Scientist: How does the starting design, a 67-residue minibinder, sit on its target, a short-chain dehydrogenase?

Target: MGRLAGKNILVTGGSSGIGLATAQEFDREGARVAICGLNEETLKAANETLGAGSLAVRTDVSNLPDLDTMFATIKQEFGHLDGVFVNAGHSEFMLFEDVTEQSFDKVVAVDFKGVYFTIQKALPLLRQGSSVIITSSVGARKGWPTTSTVSACKAAVSHLARILSAELLDRGIRVNTLSPGPTDTAMFSRFAGEEQGEAVKDILRTNNPSKRLAEPVEIAKLAVYLASDDSAYVVGADFLIDGGVTAISGVGA

Starting binder: SILRVLKKVKTPKQFIKLVAFILKKGKKLSKEQIDYIVNVAQFFGTADDDDDDDDDFDYDEDDLDDD

The two are predicted to dock like this:
Amino acid sequence: MGRLAGKNILVTGGSSGIGLATAQEFDREGARVAICGLNEETLKAANETLGAGSLAVRTDVSNLPDLDTMFATIKQEFGHLDGVFVNAGHSEFMLFEDVTEQSFDKVVAVDFKGVYFTIQKALPLLRQGSSVIITSSVGARKGWPTTSTVSACKAAVSHLARILSAELLDRGIRVNTLSPGPTDTAMFSRFAGEEQGEAVKDILRTNNPSKRLAEPVEIAKLAVYLASDDSAYVVGADFLIDGGVTAISGVGA
Amino acid sequence: SILRVLKKVKTPKQFIKLVAFILKKGKKLSKEQIDYIVNVAQFFGTADDDDDDDDDFDYDEDDLDDD
């Protein structure tokens, strides 16, 4: 018996990286999983790794009609949702003085507006005991250069989780955030090739407190806890899972 | 300079490709360059898994040879 047996859960941005790893862990724990993403080939491949009855819907989360279509499909096939992992996002990094309106609008449209309306449009399918988990980041807590658009959005959605918890707890709906640090996803090998992707990761490994990146499954297992009934008293919380990147320094000094 | 070129890229894809290229050329990175790379890349696990604007980033390779 899995920790999520009988639950229906949506993962946005579920076709790769943390989202895919989490969709797979939800499936392993007995959930029926829906995923969305932008790339149909990647989405199809991801869906083939999930159990019978899984759904994959191409969805641009910044496009409200796409969200309407996705939730209509989920309602038809699942009937309700017991969880939503709001993980889709878009990252662009540039110094504050170099931020263009185009970059600003793209990041905000996905990382704030998309999060906001994904939850709002999911709400009719949620019920007593449902869990909403929003992907935030270490950047919501600590300021780094080049992150003004992305990290401001992550801070905003971290606080949104507290606001929505206050509004929805009477309905038995919990909203929490999950703030990962650097994670070893397929992006390194996909963008740089196997050998050079490892070289890039080695820079990161040697220069963070834990001397490694997280495996996506480590993040996914925290999402399993937050989606499960084991976290029923966790309301409006932000879970930092970053290998010490924000909290500690001086390791090996 | 390598740092000047690093500051021009904006997406994780562009950044990973550029750092990989620099490392493949066997360049020795300064502490400043390493610190900048780490500061940006620590968000890659916090970045979405939204993929694939296929943006190649144009830069002058001579800027990588000069410091």

Colleague: All structures and binding effects here are predicted by computation, not measured. The binder's second helix lays I16 against target M187, F188 and F191, and L23 against target A199, V200 and I203. Its third helix brings V40, F43 and F44 to target F93.

Scientist: What do K to Q at position 7 and T to P at position 46 do for the binder?

Colleague: The candidate ranks better and becomes the running best. In the first helix, Q7 rests on target L95 and T146, where lysine only grazed L95. Loop residue 46 shifts from target S137 and P180 to N87 and A88. Either substitution could be responsible.

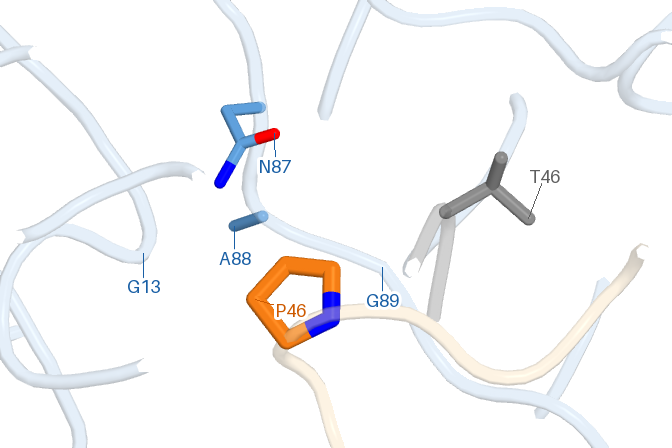
T to P at position 46 near target N87 and A88, with the old side chain overlaid in gray, the new in orange and target residues in blue. Only one of the repeated predictions is pictured each time, with dashes for its possible hydrogen bonds; the discussion ignores those that don't recur across predictions.

Scientist: And K to N at position 10 with N to L at position 39?

Colleague: Predicted affinity is lower. Loop residue 10 keeps its backbone hydrogen bond to target F93 but loses a salt bridge to E92. Leucine still touches target W144, but its side chain cannot hydrogen-bond as asparagine did.

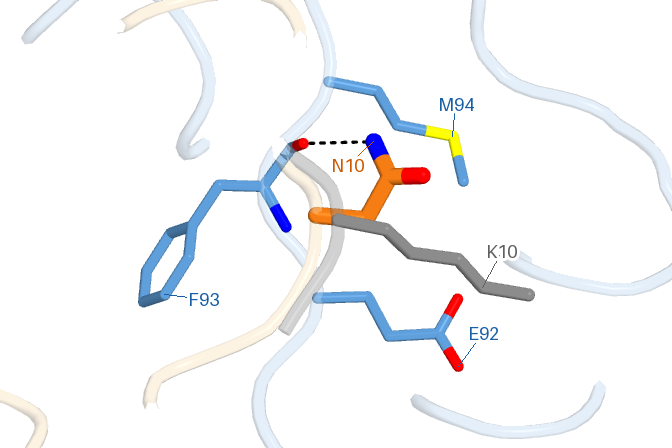
K to N at position 10, beside target E92, F93 and M94.

Scientist: What about V to M at position 19 and K to N at position 24?

Colleague: This second-helix pair ranks worse. Methionine meets target V200 just as valine did, while the shorter asparagine nearly loses target Q196.

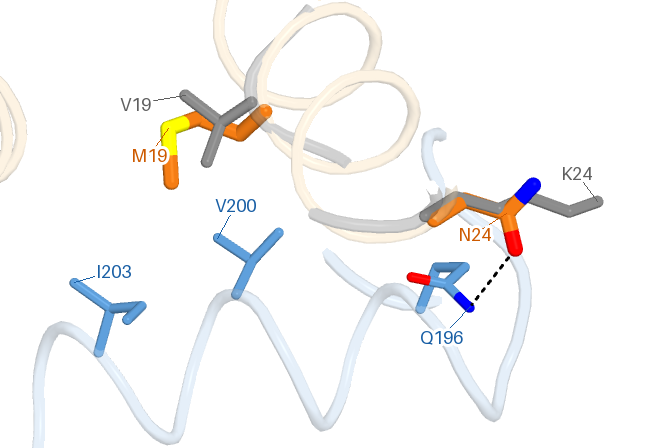
V to M at position 19 and K to N at position 24, with target Q196, V200 and I203.

Scientist: How do I to Q at position 16 and I to N at position 34 fare?

Colleague: They rank far worse, with no reliable pose. I16 lay against target M187, F188 and F191, and I34 against target N207. Polarity at that hydrophobic patch is a plausible cause, though not isolated.

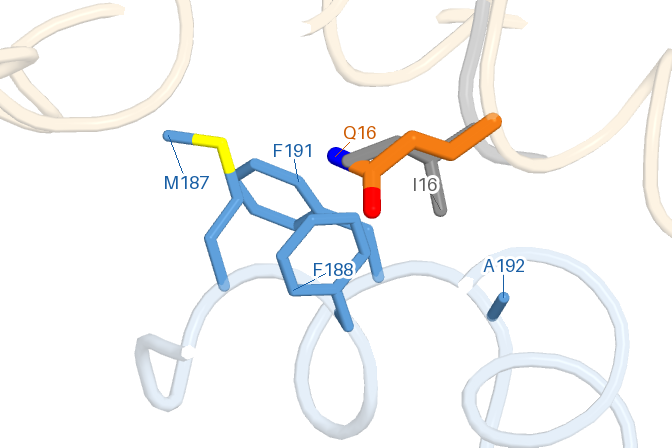
I to Q at position 16, with target M187, F188 and F191.

Scientist: Take I to E at position 16, I to V at 34, Y to V at 36 and D to Y at 50.

Colleague: That is computed to be strongly unfavorable, and the binder's placement is uncertain. A charge probably suits the same patch poorly, and valine cannot keep tyrosine's hydrogen bond to target T146.

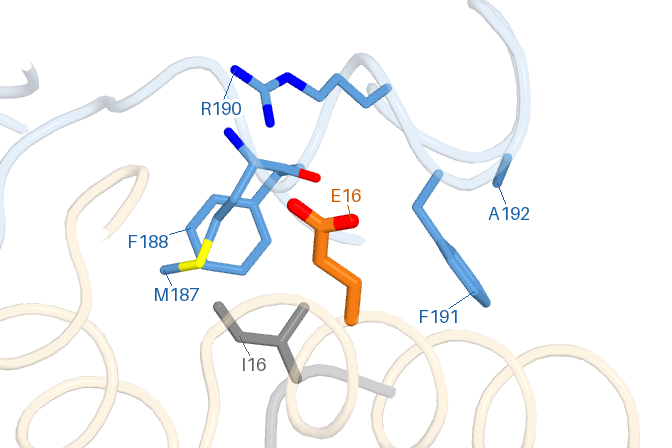
I to E at position 16, with target M187, F188 and F191.

Scientist: And K to S at position 17 with D to Q at position 50?

Colleague: Predicted affinity is about the same, so neither is kept. Serine trades packing on target F191 for a hydrogen bond to its backbone. Loop residue 50 adds target H90 and V110 to its L38 contact, without evident benefit.

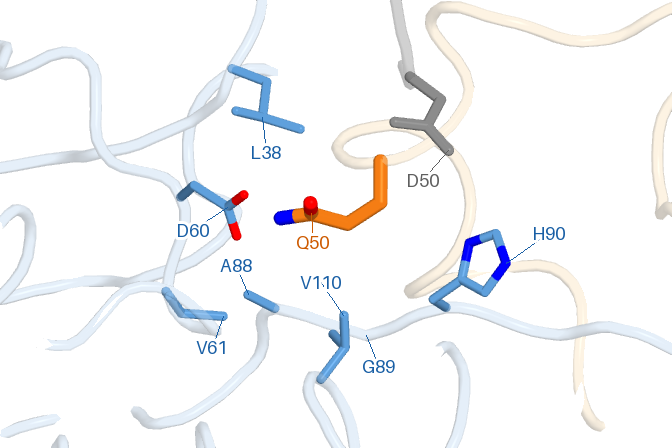
D to Q at position 50, near target L38, H90 and V110.

Scientist: What follows from P to F at position 12 and I to S at position 34?

Colleague: The modelled interaction gets much weaker. Phenylalanine touches target S91 and F93 as proline did, while serine largely gives up target N207. Binder F44 also loses target F93, suggesting a wider disturbance.

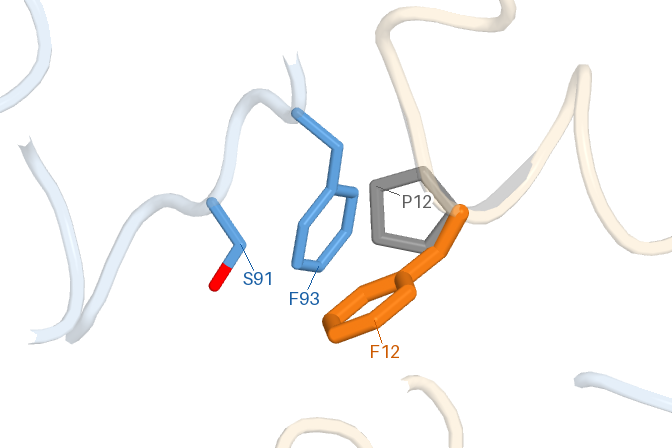
P to F at position 12, beside target S91 and F93.

Scientist: How about F to G at position 43 and D to S at position 52?

Colleague: The candidate ranks worse. Glycine preserves the backbone hydrogen bond to target S91, but the ring's packing against F93, V150 and their neighbors disappears. Residue 52 has no stable contact either way, so the missing ring is the likelier cause.

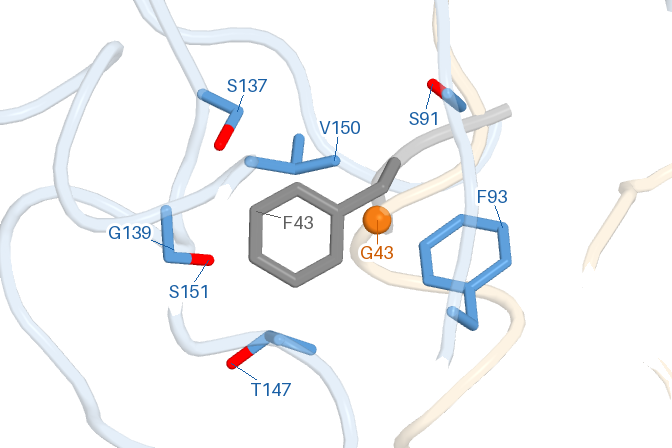
F to G at position 43, among target S91, F93, S137 and V150.

Scientist: And Y to H at position 36 with N to F at position 39?

Colleague: Predicted affinity is higher, and both third-helix substitutions carry forward. F39 gives up a hydrogen bond to target W144 but spreads across V138, K142, W144 and T147. H36 now hydrogen-bonds to target W144 instead of T146. The pair may be complementary, one adding packing while the other takes over the polar role.

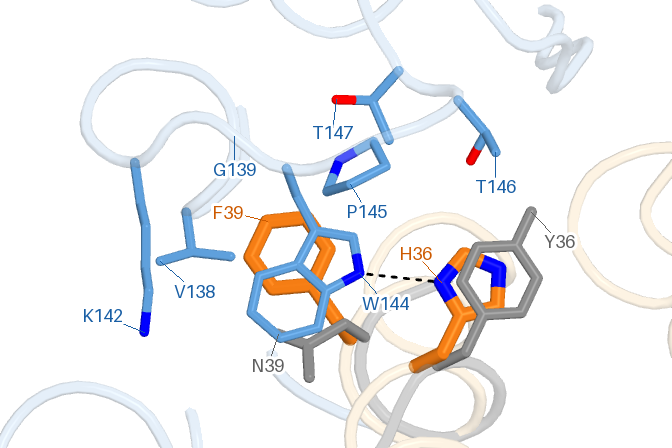
Y to H at position 36 and N to F at position 39, with target V138, K142, W144 and T146.

Scientist: Consider Q to T at position 42, D to E at 48, D to I at 49 and D to E at 58.

Colleague: The modelled interaction gets stronger, making this the running best. Loop aspartates 48 and 49 hardly met the target. Now E48 hydrogen-bonds to target S15, and I49 lies against target A186, M187, R190 and F191, its backbone bonding to S16. T42 keeps glutamine's partners and E58 has no lasting contact, so the gain probably comes from 48 and 49.

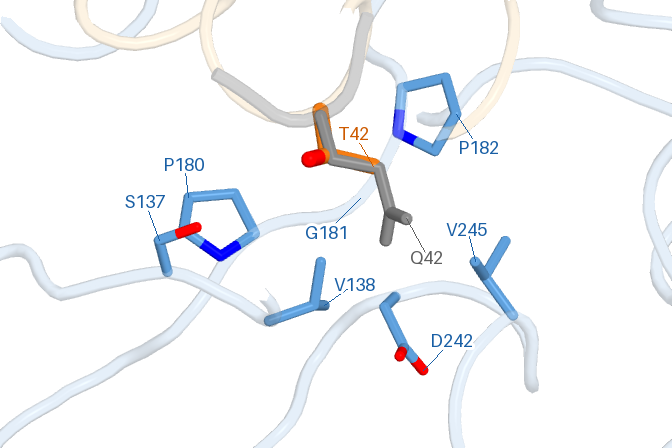
Q to T at position 42, near target V138, G181 and P182.

Scientist: What of K to H at position 17 and L to A at position 29?

Colleague: They are computed to be unfavorable. Histidine stays on target F191 and adds a hydrogen bond to its backbone, while loop residue 29 loses only a faint touch on target I203. These contacts don't explain the decline.

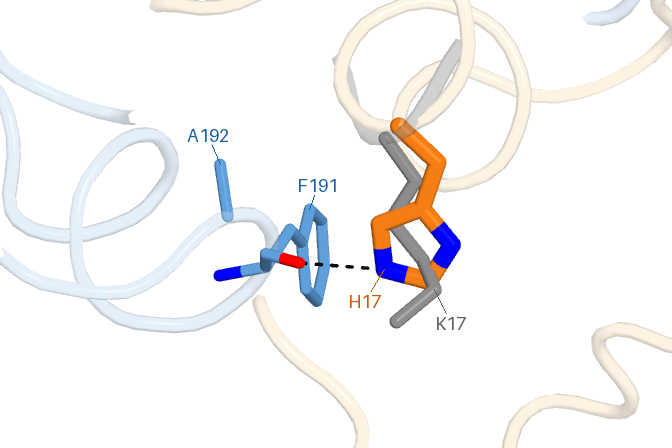
K to H at position 17, beside target F191 and A192.

Scientist: Then K to R at position 8, L to Y at 23, F to Y at 39 and D to K at 51?

Colleague: Predicted affinity is lower. Y39 adds a hydrogen bond to the backbone of target K142, but Y23 loses leucine's contacts with target V200 and I203. K51 forfeits the salt bridge to target R190, and residue 8 loses a marginal contact with target D98.

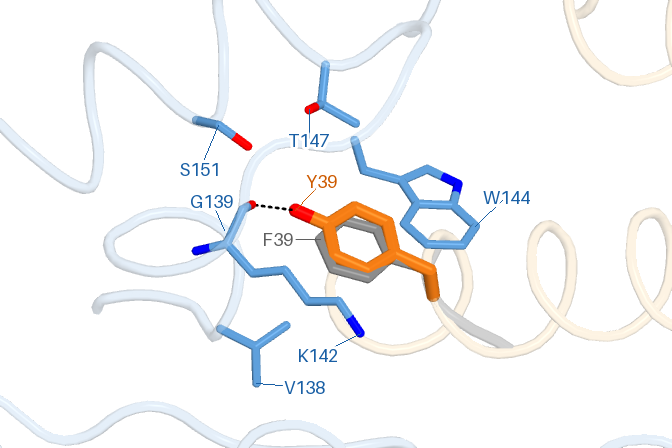
F to Y at position 39, with target V138, K142, W144 and T147.

Scientist: What if L to Y at position 23 comes with V to Y at position 38?

Colleague: That ranks worse too. Y38 reaches more of the target than valine and hydrogen-bonds to its N208, but Y23 again retains only target A199. The shared loss suggests that leucine fits better, although neither candidate isolates it.

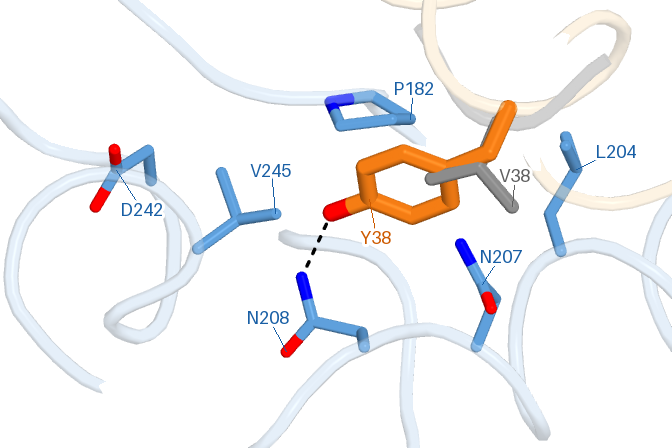
V to Y at position 38, near target L204, N207 and N208.

Scientist: And I to Y at position 34 with H to Y at position 36?

Colleague: The modelled interaction gets weaker. Residue 34 keeps target I203 and N207, while residue 36 moves its hydrogen bond from target W144 back to T146. With phenylalanine at binder position 39, the W144 bond may be the more useful.

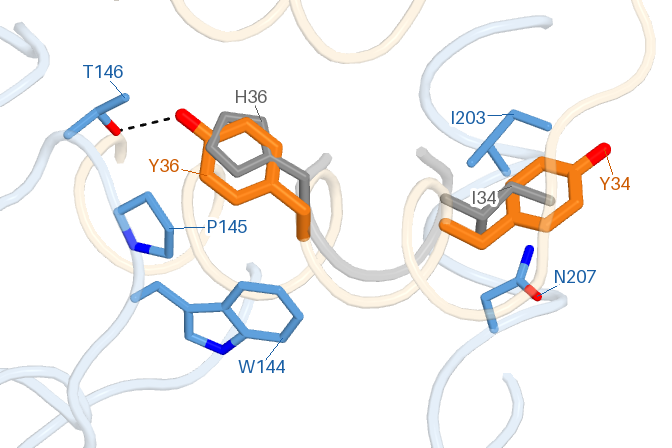
I to Y at position 34 and H to Y at position 36, with target W144, T146, I203 and N207.

Scientist: How about K to M at position 10, L to Y at 29, H to I at 36 and A to I at 47?

Colleague: Predicted affinity is far lower. M10 loses target E92, I36 exchanges the bond to target W144 for packing on P145, and Y29 finds no steady partner. I47 sits more firmly on target M187, apparently too little to offset the lost polar contacts.

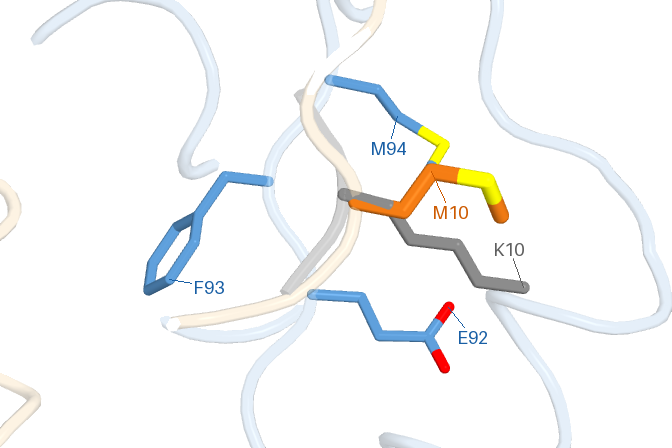
K to M at position 10, beside target E92, F93 and M94.

Scientist: Take Q to D at position 7, A to F at 20, F to K at 44 and A to F at 47.

Colleague: This ranks far worse and yields no dependable pose. Lysine puts a charge where F44 met target F93, M187 and F188, and bulky rings replace alanines that only skimmed the target. Either could disrupt the fit, as could changing Q7 beside target L95.

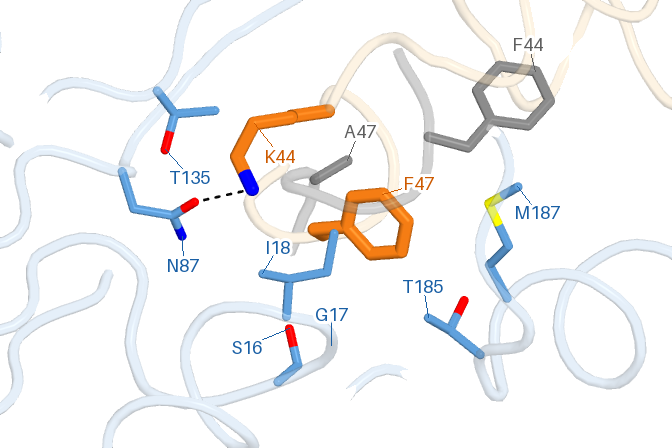
F to K at position 44 and A to F at position 47, near target S16, I18 and M187.

Scientist: What about P to N at position 12 and D to K at position 51?

Colleague: The ranking is essentially unchanged, and the running best stays. N12 keeps target M187 but loses S91 and F93, and K51 drops the salt bridge to target R190. Those contacts seem dispensable, unless a new backbone hydrogen bond from binder P46 to target N87 compensates.

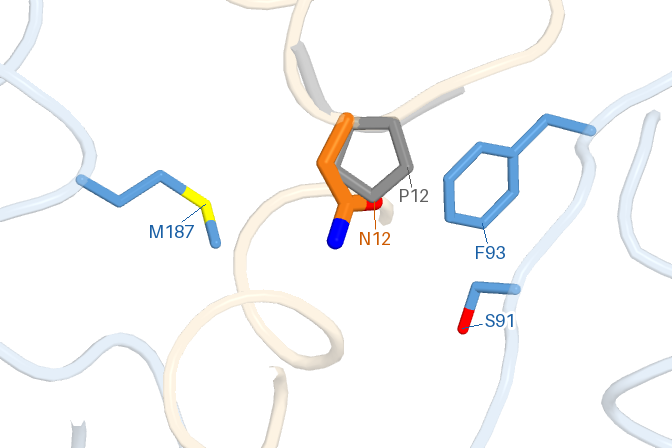
P to N at position 12, with target S91, F93 and M187.

Scientist: And Q to M at position 7, I to M at 34, I to F at 37 and A to V at 47?

Colleague: The set is computed to be unfavorable. Both methionines keep their predecessors' partners, F37 gains packing on target V200, I203 and L204, and V47 on target M187. Binder P46 loses target I18, but the contacts offer no clear explanation.

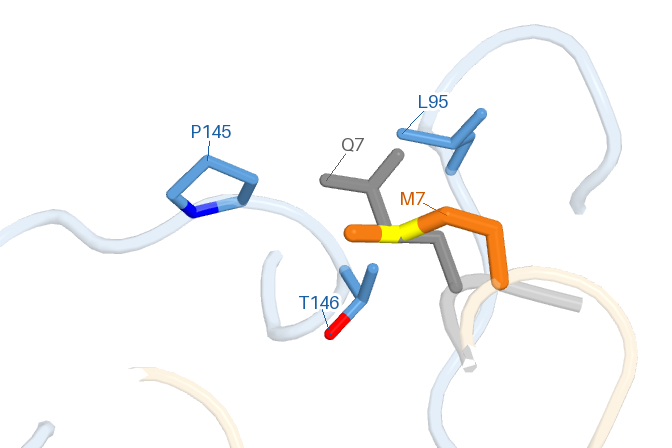
Q to M at position 7, beside target L95, P145 and T146.

Scientist: Which design is best overall?

Colleague: The one carrying Q7, H36, F39, T42, P46, E48, I49 and E58. It ranks far better than the start, with a confidently predicted interface.

Final binder: SILRVLQKVKTPKQFIKLVAFILKKGKKLSKEQIDHIVFVATFFGPAEIDDDDDDDFEYDEDDLDDD

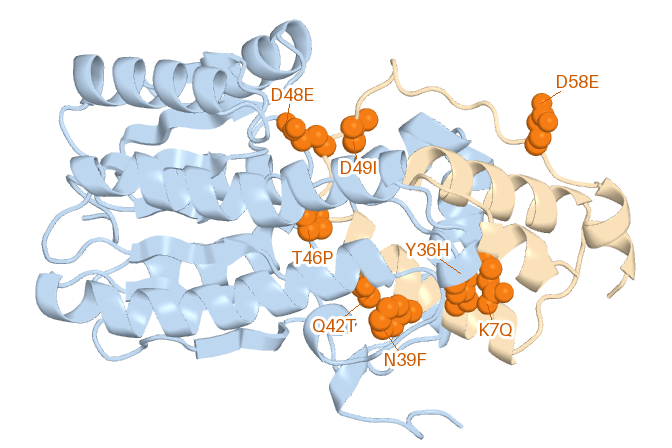
The final complex, with the target pale blue, the binder pale orange and side chains that differ from the start as orange spheres.

Scientist: So what does this target want from a binder?

Colleague: The predictions favor hydrophobic side chains at binder positions 16, 44 and 49 around target M187, leucine at 23 against target V200 and I203, and isoleucine at 34. They favor phenylalanines at binder 39 and 43, beside target W144 and F93 respectively. Around that core, they favor polar partners: binder Q7 at target T146, K10 at target E92, H36 at target W144 and E48 at target S15. Since substitutions come in groups, these individual roles are inferences. The predictions argue against polarity or charge at binder 16 and 44, removing the ring at 43, tyrosine at 23, and adding bulk merely to gain contacts.